User: The target is the regulatory protein ToxS from Vibrio hepatarius.

Target sequence: MKYKFVFSIAVCSLVLSGFFWESKNHRVENIMIERDWEMKVVTIIPPKYQERAFGDVNQISINAELSFSADGTYQRLTRMQLQSHLSSEQSDLLITDSGIWKVKGGYLLMSPIDFQSGEPTNDASTRRQTEVIKQFYRMETQQSREIQFVNERTLLLSGIGLSSIVLTSRSS

Starting minibinder: GEDGDEDDDDEEEERELQEIFAFLRLSPFVIAMRTIAEANGNDPKSLRLLRRAQAVLRHFEETPDEAEAAALVEAIRRAL

This is the structural model for those sequences.
């Protein structure tokens, strides 16, 4: 008698826990799908890193638009701008990537399947820097990141260690 | 090259590249904290966290230590 009652309570607790956990994931997924997300980052390159890897490039600007679809795919369009202290022209690069996304346990998983970029502006000295930054950007996309909602339009995606990005939404 | 000098150069280049990648990860964190502070109406707590993030970046630029920076970043994220 007691064992049947205790077993029933344990089973109900497991079922309710699974239902509530799935409900939270579904609500987070809906928020991701309903909005168009934007990331804007400007990085000033210190002179020591210019000498070692970036050459004349002293600033990198990233503007990305990211959307998540209910079918489990994402699409991202990134405009990356590399600015040189020796030239008034900036090197523009358009990156598009798409792949699979999933929310699990409060984490966003993104797995790029297609990653394409246009040709850099045709300066050989910036071509190498562009390829390094593209590889870094591609690597940073494939991570599991904890989702923290700052408010309805702003979220922080945190990986283990230093990896953090913020997404903002302009539209509902 | 010749002998161990080329092996030492390869290891040094790899360490330098990893330091640069750590910088490229840490710099956006400061932008993220500024965005969060603005979203919170620049309240004193958020501004203090932003200043801590800026200090982590400045310190990393002077004395690069990825493990130290990661611990400090995690502490800031937990305080959000």
């Amino acid at each position: 008698m007691k064992y049947k009652f205790v077993f029933s309570i344990a089973v109900c607790s497991l079922v309710l826990s699974g239902f509530f956990w799935e409900s939270k994931n579904h609500r987070v997924e809906n928020i991701m799908i309903e909005r168009d997300w934007e990331m804007k980052v400007v990085t000033i390159i210190p002179p020591k890193y210019q000498e070692r890897a970036f050459g004349d490039v002293n600033q990198i600007s990233i503007n990305a638009e990211l959307s998540f679809s209910a079918d489990g795919t994402y699409q991202r369009l990134t405009r990356m701008q590399l600015q040189s202290h020796l030239s008034s022209e900036q090197s523009d690069l358009l990156i598009t990537d798409s792949g699979i996304w999933k929310v699990k346990g409060g984490y966003l998983l993104m797995s790029p399947i297609d990653f394409q970029s246009g040709e850099p502006t045709n300066d050989a000295s910036t071509r190498r820097q562009t390829e390094v930054i593209k590889q870094f950007y591609r690597m940073e996309t494939q991570q599991s990141r904890e989702i923290q909602f700052v408010n309805e339009r702003t979220l922080l995606l945190s990986g283990i260690g230093l990896s953090s990005i913020v997404l903002t939404s302009r539209s509902s | 090259g010749e002998d161990g000098d080329e092996d030492d150069d390869d290891e040094e280049e790899e360490r330098e590249l990893q330091e640069i990648f750590a910088f490229l990860r840490l710099s956006p964190f400061v932008i993220a904290m500024r965005t969060i502070a603005e979203a919170n109406g620049n309240d004193p707590k958020s501004l203090r966290l932003l200043r801590r993030a800026q200090a982590v970046l400045r310190h990393f630029e002077e004395t690069p230590d990825e493990a130290e920076a990661a611990a400090l970043v995690e502490a800031i994220r937990r305080a959000l």

Expert: Every structure and binding effect here is computed, not measured.

User: What happens with valine in place of Leu24 and lysine in place of Leu26, in the binder's first helix?

Expert: The design is predicted to bind far worse. Leu24 rests against the target's Phe54 and Phe136, and Leu26 against its Leu162. After the swaps, no reliable complex emerges. Lost hydrophobic contact is a plausible cause, but neither swap can be singled out.

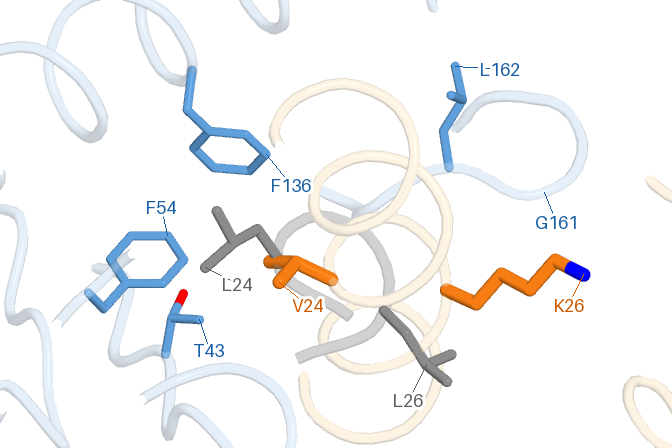
Valine in place of Leu24 and lysine in place of Leu26 near ToxS Phe54, Phe136 and Leu162, with old side chains gray, new ones orange and target residues blue. Throughout, dashed lines are the polar contacts of just the one model drawn; the text goes by what most predictions agree on, which may be fewer bonds.

User: And tyrosine in place of Glu16, earlier in that helix?

Expert: Predicted binding is about the same. Glu16 forms a salt bridge with the target's Arg52. Tyrosine gives that up, but lies against Tyr49 and Arg52 and hydrogen-bonds to the Lys48 backbone, perhaps an even trade. The start remains the running best.

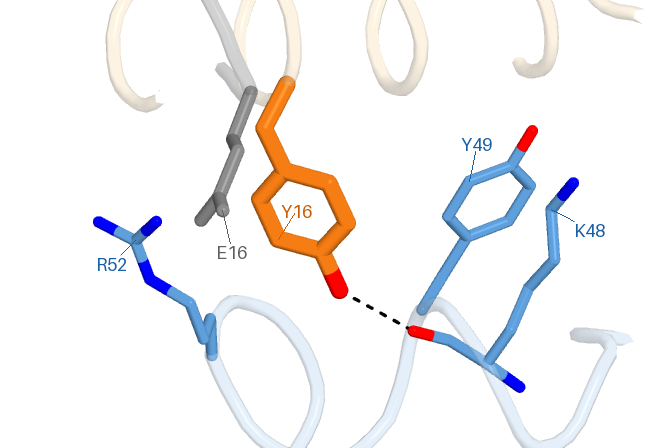
Tyrosine in place of Glu16, with ToxS Lys48, Tyr49 and Arg52.

User: What about phenylalanine in place of Ile36, further along?

Expert: That version is predicted to bind worse. Isoleucine touches both Val150 and Leu156 on the target's strands, while phenylalanine keeps only Val150. The rigid ring may fit this surface less well, and Ile36 stays.

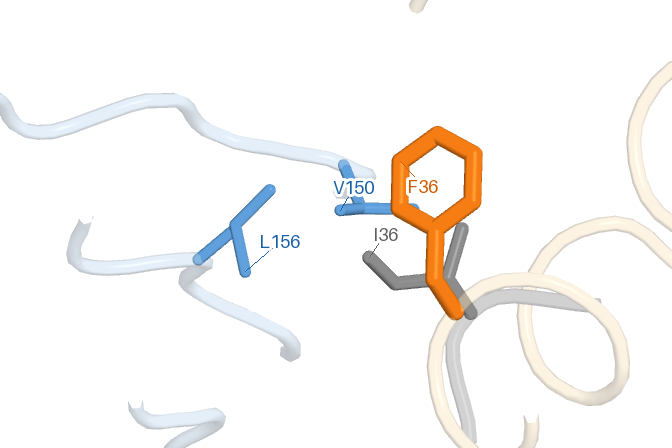
Phenylalanine in place of Ile36, with ToxS Val150 and Leu156.

User: Aspartate in place of Ile31, with arginine in place of Asn40?

Expert: The pair is predicted to bind better and becomes the running best. In the first helix, Asp31 keeps isoleucine's contact with the target's Val41 and adds a hydrogen bond to the Val42 backbone. Arg40 reaches the target's Val150, which asparagine only grazes. Either gain could be responsible.

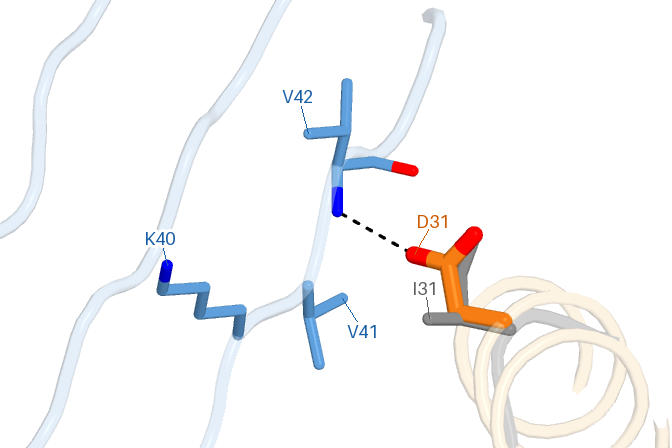
Aspartate in place of Ile31, with ToxS Lys40, Val41 and Val42.

User: Next, valine in place of Leu24 and phenylalanine in place of Ala69?

Expert: This design is predicted to bind far worse than the running best. The shorter Val24 keeps the target's Phe136 but loses Phe54. Position 69, in the third helix, only brushes the target's Leu162 with either residue. Valine at 24 features in both large drops, which makes it a suspect, though it is not isolated.

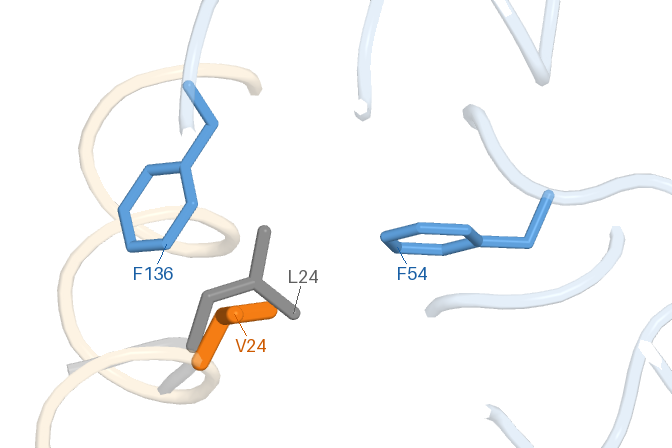
Valine in place of Leu24, with ToxS Phe54 and Phe136.

User: How about leucine in place of Ile20 and leucine in place of Phe60?

Expert: The prediction hardly moves, so neither is kept. Leu20 retains the target's Tyr49 and Phe54 and adds Ile45, while position 60, in the second helix, stays marginal. The binder's Glu19 loses two polar contacts and its Leu24 loses Phe54, possibly offsetting the gain.

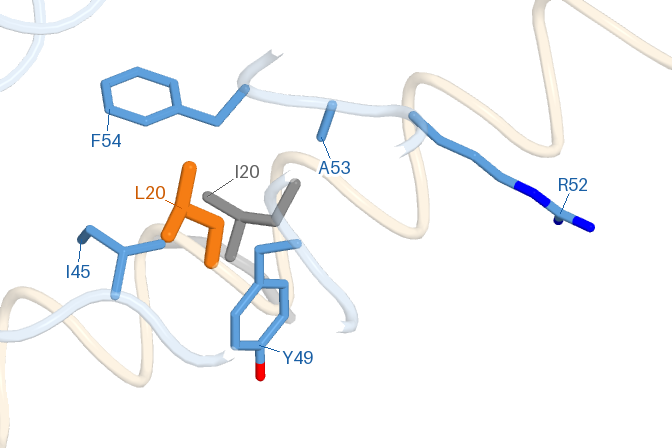
Leucine in place of Ile20, with ToxS Ile45, Tyr49 and Phe54.

User: And isoleucine in place of Asp31, with leucine in place of Val73?

Expert: Together they are predicted to bind worse. Isoleucine cannot make aspartate's hydrogen bond to the target's Val42 backbone and only skims that strand. Leu73, in the third helix, meets the target's Leu162 as valine does, but the binder's Ala70 loses that contact. This fits a useful role for Asp31 without proving it.

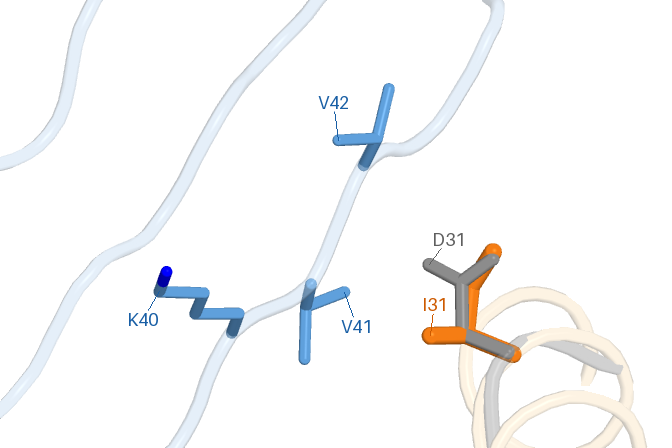
Isoleucine in place of Asp31, with ToxS Lys40, Val41 and Val42.

User: What does lysine in place of Arg40 do?

Expert: It is predicted to bind about equally well. Both long, positive side chains lie against the target's Val150, suggesting that arginine's particular head group is unnecessary. The running best keeps Arg40.

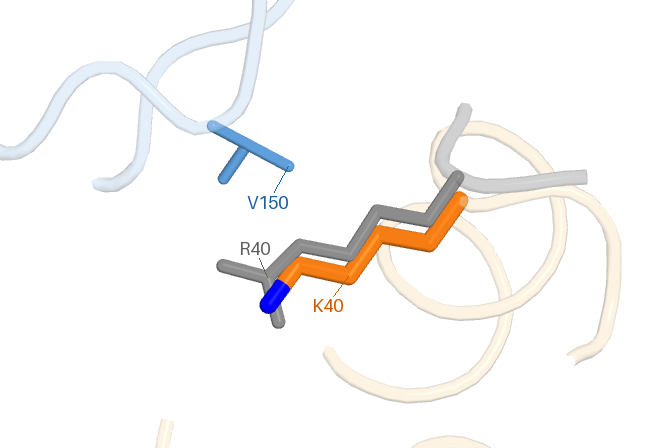
Lysine in place of Arg40, with ToxS Val150.

User: Aspartate in place of Phe23, plus methionine in place of Ile36?

Expert: This round's design is predicted to bind far worse. In the running best, Phe23 covers the target's Thr43, Pro46 and Tyr49, and Ile36 touches its Val150, Leu156 and Val166. The variant has no dependable binding arrangement. Putting a charge on a largely nonpolar patch could be costly, but methionine may contribute too.

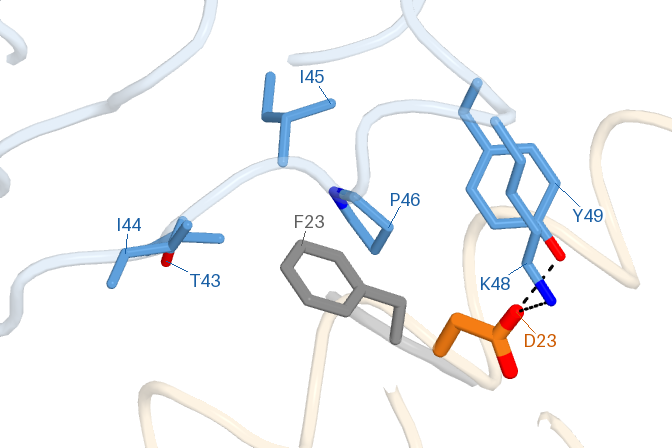
Aspartate in place of Phe23, with ToxS Thr43, Pro46 and Tyr49.

User: What about histidine in place of Phe23 and isoleucine in place of Arg25?

Expert: These are also predicted to bind far worse. His23 keeps the target's Pro46 and Tyr49 but loses Thr43. Ile25 retains arginine's neighbours and adds the target's Ser163, yet cannot form the salt bridge with Glu140. The binder's Glu19 also loses Lys48 and Tyr49. The blame cannot be divided between the swaps.

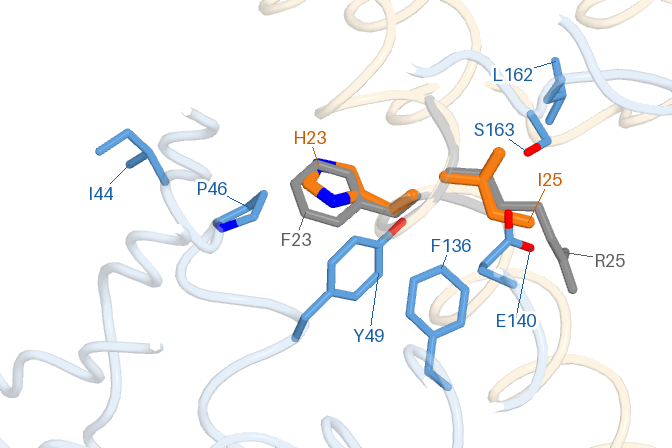
Histidine in place of Phe23 and isoleucine in place of Arg25, with ToxS Pro46, Tyr49, Phe136 and Glu140.

User: In the third helix, tyrosine in place of Arg77?

Expert: With tyrosine, it is predicted to bind worse. Arginine hydrogen-bonds to the target's Ser164 and to the backbone of Gly161 and Ser163. Tyrosine touches Leu156 but keeps only the Ser164 bond. A single hydroxyl probably cannot replace arginine's several donors, so Arg77 stays.

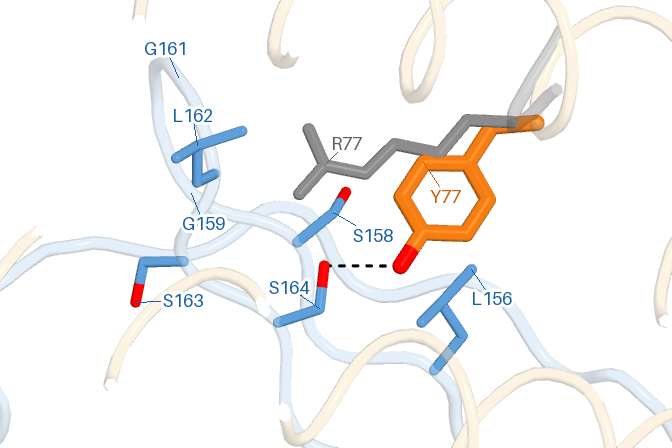
Tyrosine in place of Arg77, with ToxS Leu156, Gly161, Ser163 and Ser164.

User: And glutamine in place of Phe23, alone?

Expert: The result is predicted to bind worse. Glutamine still touches the target's Pro46 and Tyr49 but not Thr43, and the binder's Glu19 loses both salt bridges. Alongside the aspartate and histidine rounds, this suggests that the patch prefers a large nonpolar ring.

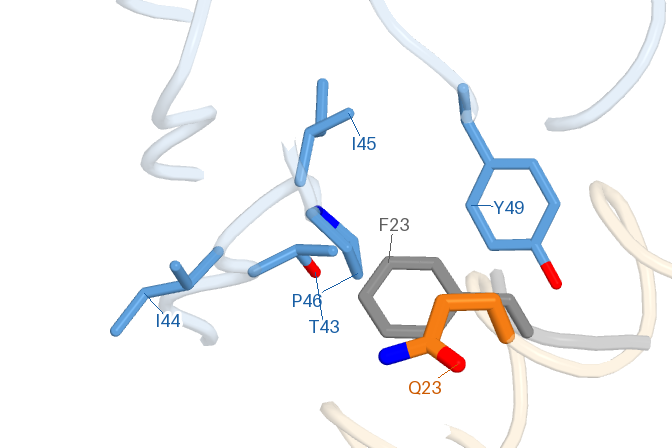
Glutamine in place of Phe23, with ToxS Thr43, Pro46 and Tyr49.

User: What happens with serine in place of Ile20?

Expert: The design is predicted to bind better, making it the running best. Serine still touches the target's Tyr49 and Phe54. The binder's Leu17 now reaches Ala53 and its Phe21 reaches Phe54, although Glu19 loses Lys48 and Tyr49. A smaller side chain may let the helix settle more snugly.

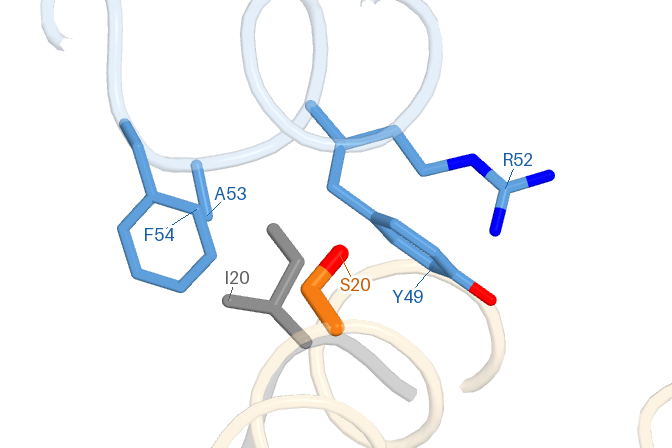
Serine in place of Ile20, with ToxS Tyr49, Ala53 and Phe54.

User: Methionine in place of Leu26?

Expert: That one is predicted to bind worse and is dropped. Both residues touch the target's Leu162, so the local contact does not explain it. Further away, the binder's Leu17, Ser20 and Phe21 lose Ala53, Tyr49 and Phe54 respectively, hinting at a shifted helix.

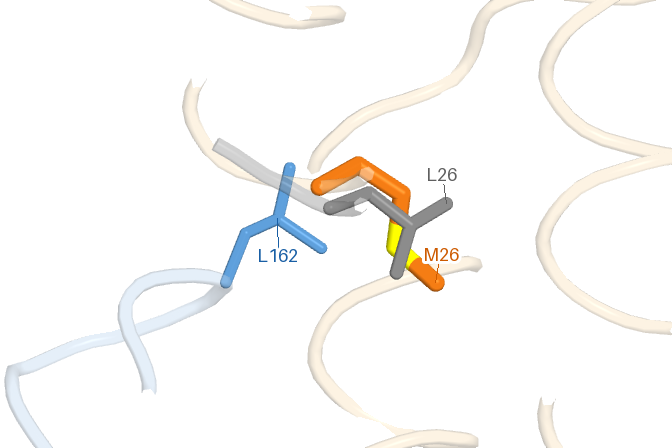
Methionine in place of Leu26, with ToxS Leu162.

User: How about histidine in place of Leu24 and glutamine in place of Glu61?

Expert: Predicted binding is essentially unchanged, and neither is carried forward. His24 keeps the target's Phe54 and Phe136 and adds Ile45, so reach may matter more here than strict hydrophobicity. Gln61, in the second helix, loses the target's Pro46 but keeps a backbone hydrogen bond to Lys48.

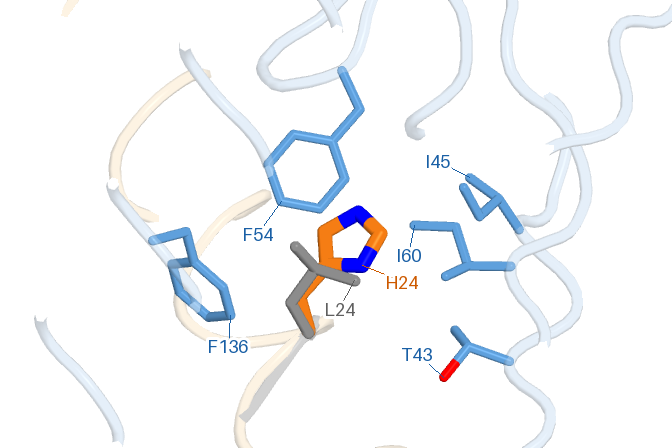
Histidine in place of Leu24, with ToxS Ile45, Phe54 and Phe136.

User: And valine in place of Ala32, with valine in place of Leu80?

Expert: This combination is predicted to bind better and takes over as the running best. Ala32 touches only the target's Val166, whereas valine also covers Ser164 and Ile165. At the binder's end, Val80 settles against the target's Leu156, which leucine hardly reaches. The binder's Ala39 and Arg77 gain hydrogen bonds too. Closer packing probably helps, though the credit is not separable.

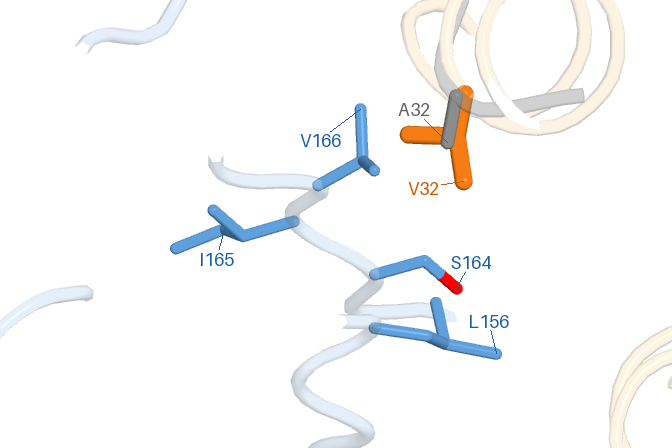
Valine in place of Ala32, with ToxS Ser164, Ile165 and Val166.

User: Arginine in place of Glu16, plus isoleucine in place of Glu61?

Expert: They are predicted to bind much like the running best, which stands. Arg16 still touches the target's Arg52 but brings like charges together. Ile61 adds the target's Pro46 and keeps the bond to Lys48, which uses its own backbone. The effects may cancel, or both may be small.

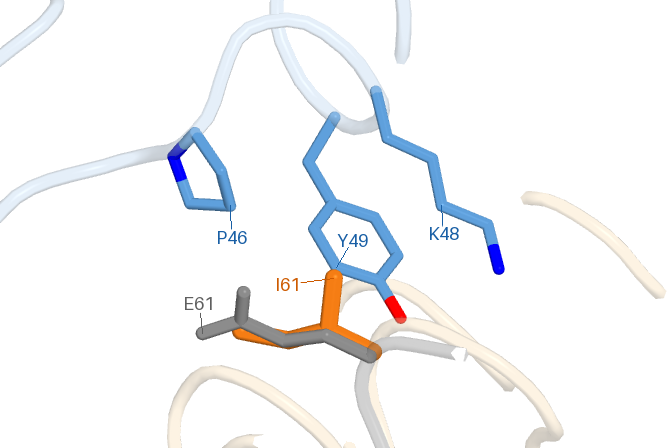
Isoleucine in place of Glu61, with ToxS Pro46, Lys48 and Tyr49.

User: Which design is best overall?

Expert: The one carrying Ser20, Asp31, Val32, Arg40 and Val80. It is predicted to bind far better than the start, with a confidently modelled interface.

Final sequence: GEDGDEDDDDEEEERELQESFAFLRLSPFVDVMRTIAEARGNDPKSLRLLRRAQAVLRHFEETPDEAEAAALVEAIRRAV

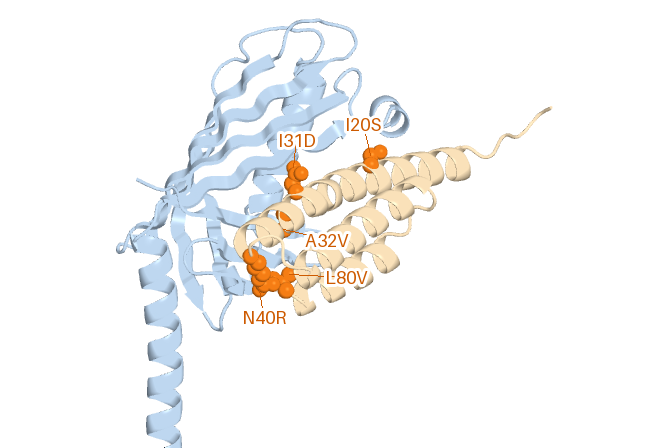
The whole final complex, with ToxS pale blue, the binder pale orange and side chains that differ from the start as orange spheres.

User: What does this target want from a binder?

Expert: The predictions favor a long first helix with nonpolar contacts: Phe23 against the target's Pro46 and Tyr49, Phe21 and Leu24 against its Phe54 and Phe136, Leu26 against its Leu162, and Ile36 against its Val150 and Leu156. Small serine is preferred at binder position 20, and arginine at 77 to hydrogen-bond with the target's Gly159 to Ser164 stretch.

Paired swaps also support Asp31 beside the target's Val42 backbone, a long side chain at binder position 40, valines at 32 and 80, and keeping Arg25 near the target's Glu140. Binder positions 16 and 61 appear tolerant.

The predictions argue against polar replacements for Phe23, methionine at 26, phenylalanine at 36, tyrosine at 77 and, less directly, valine at 24.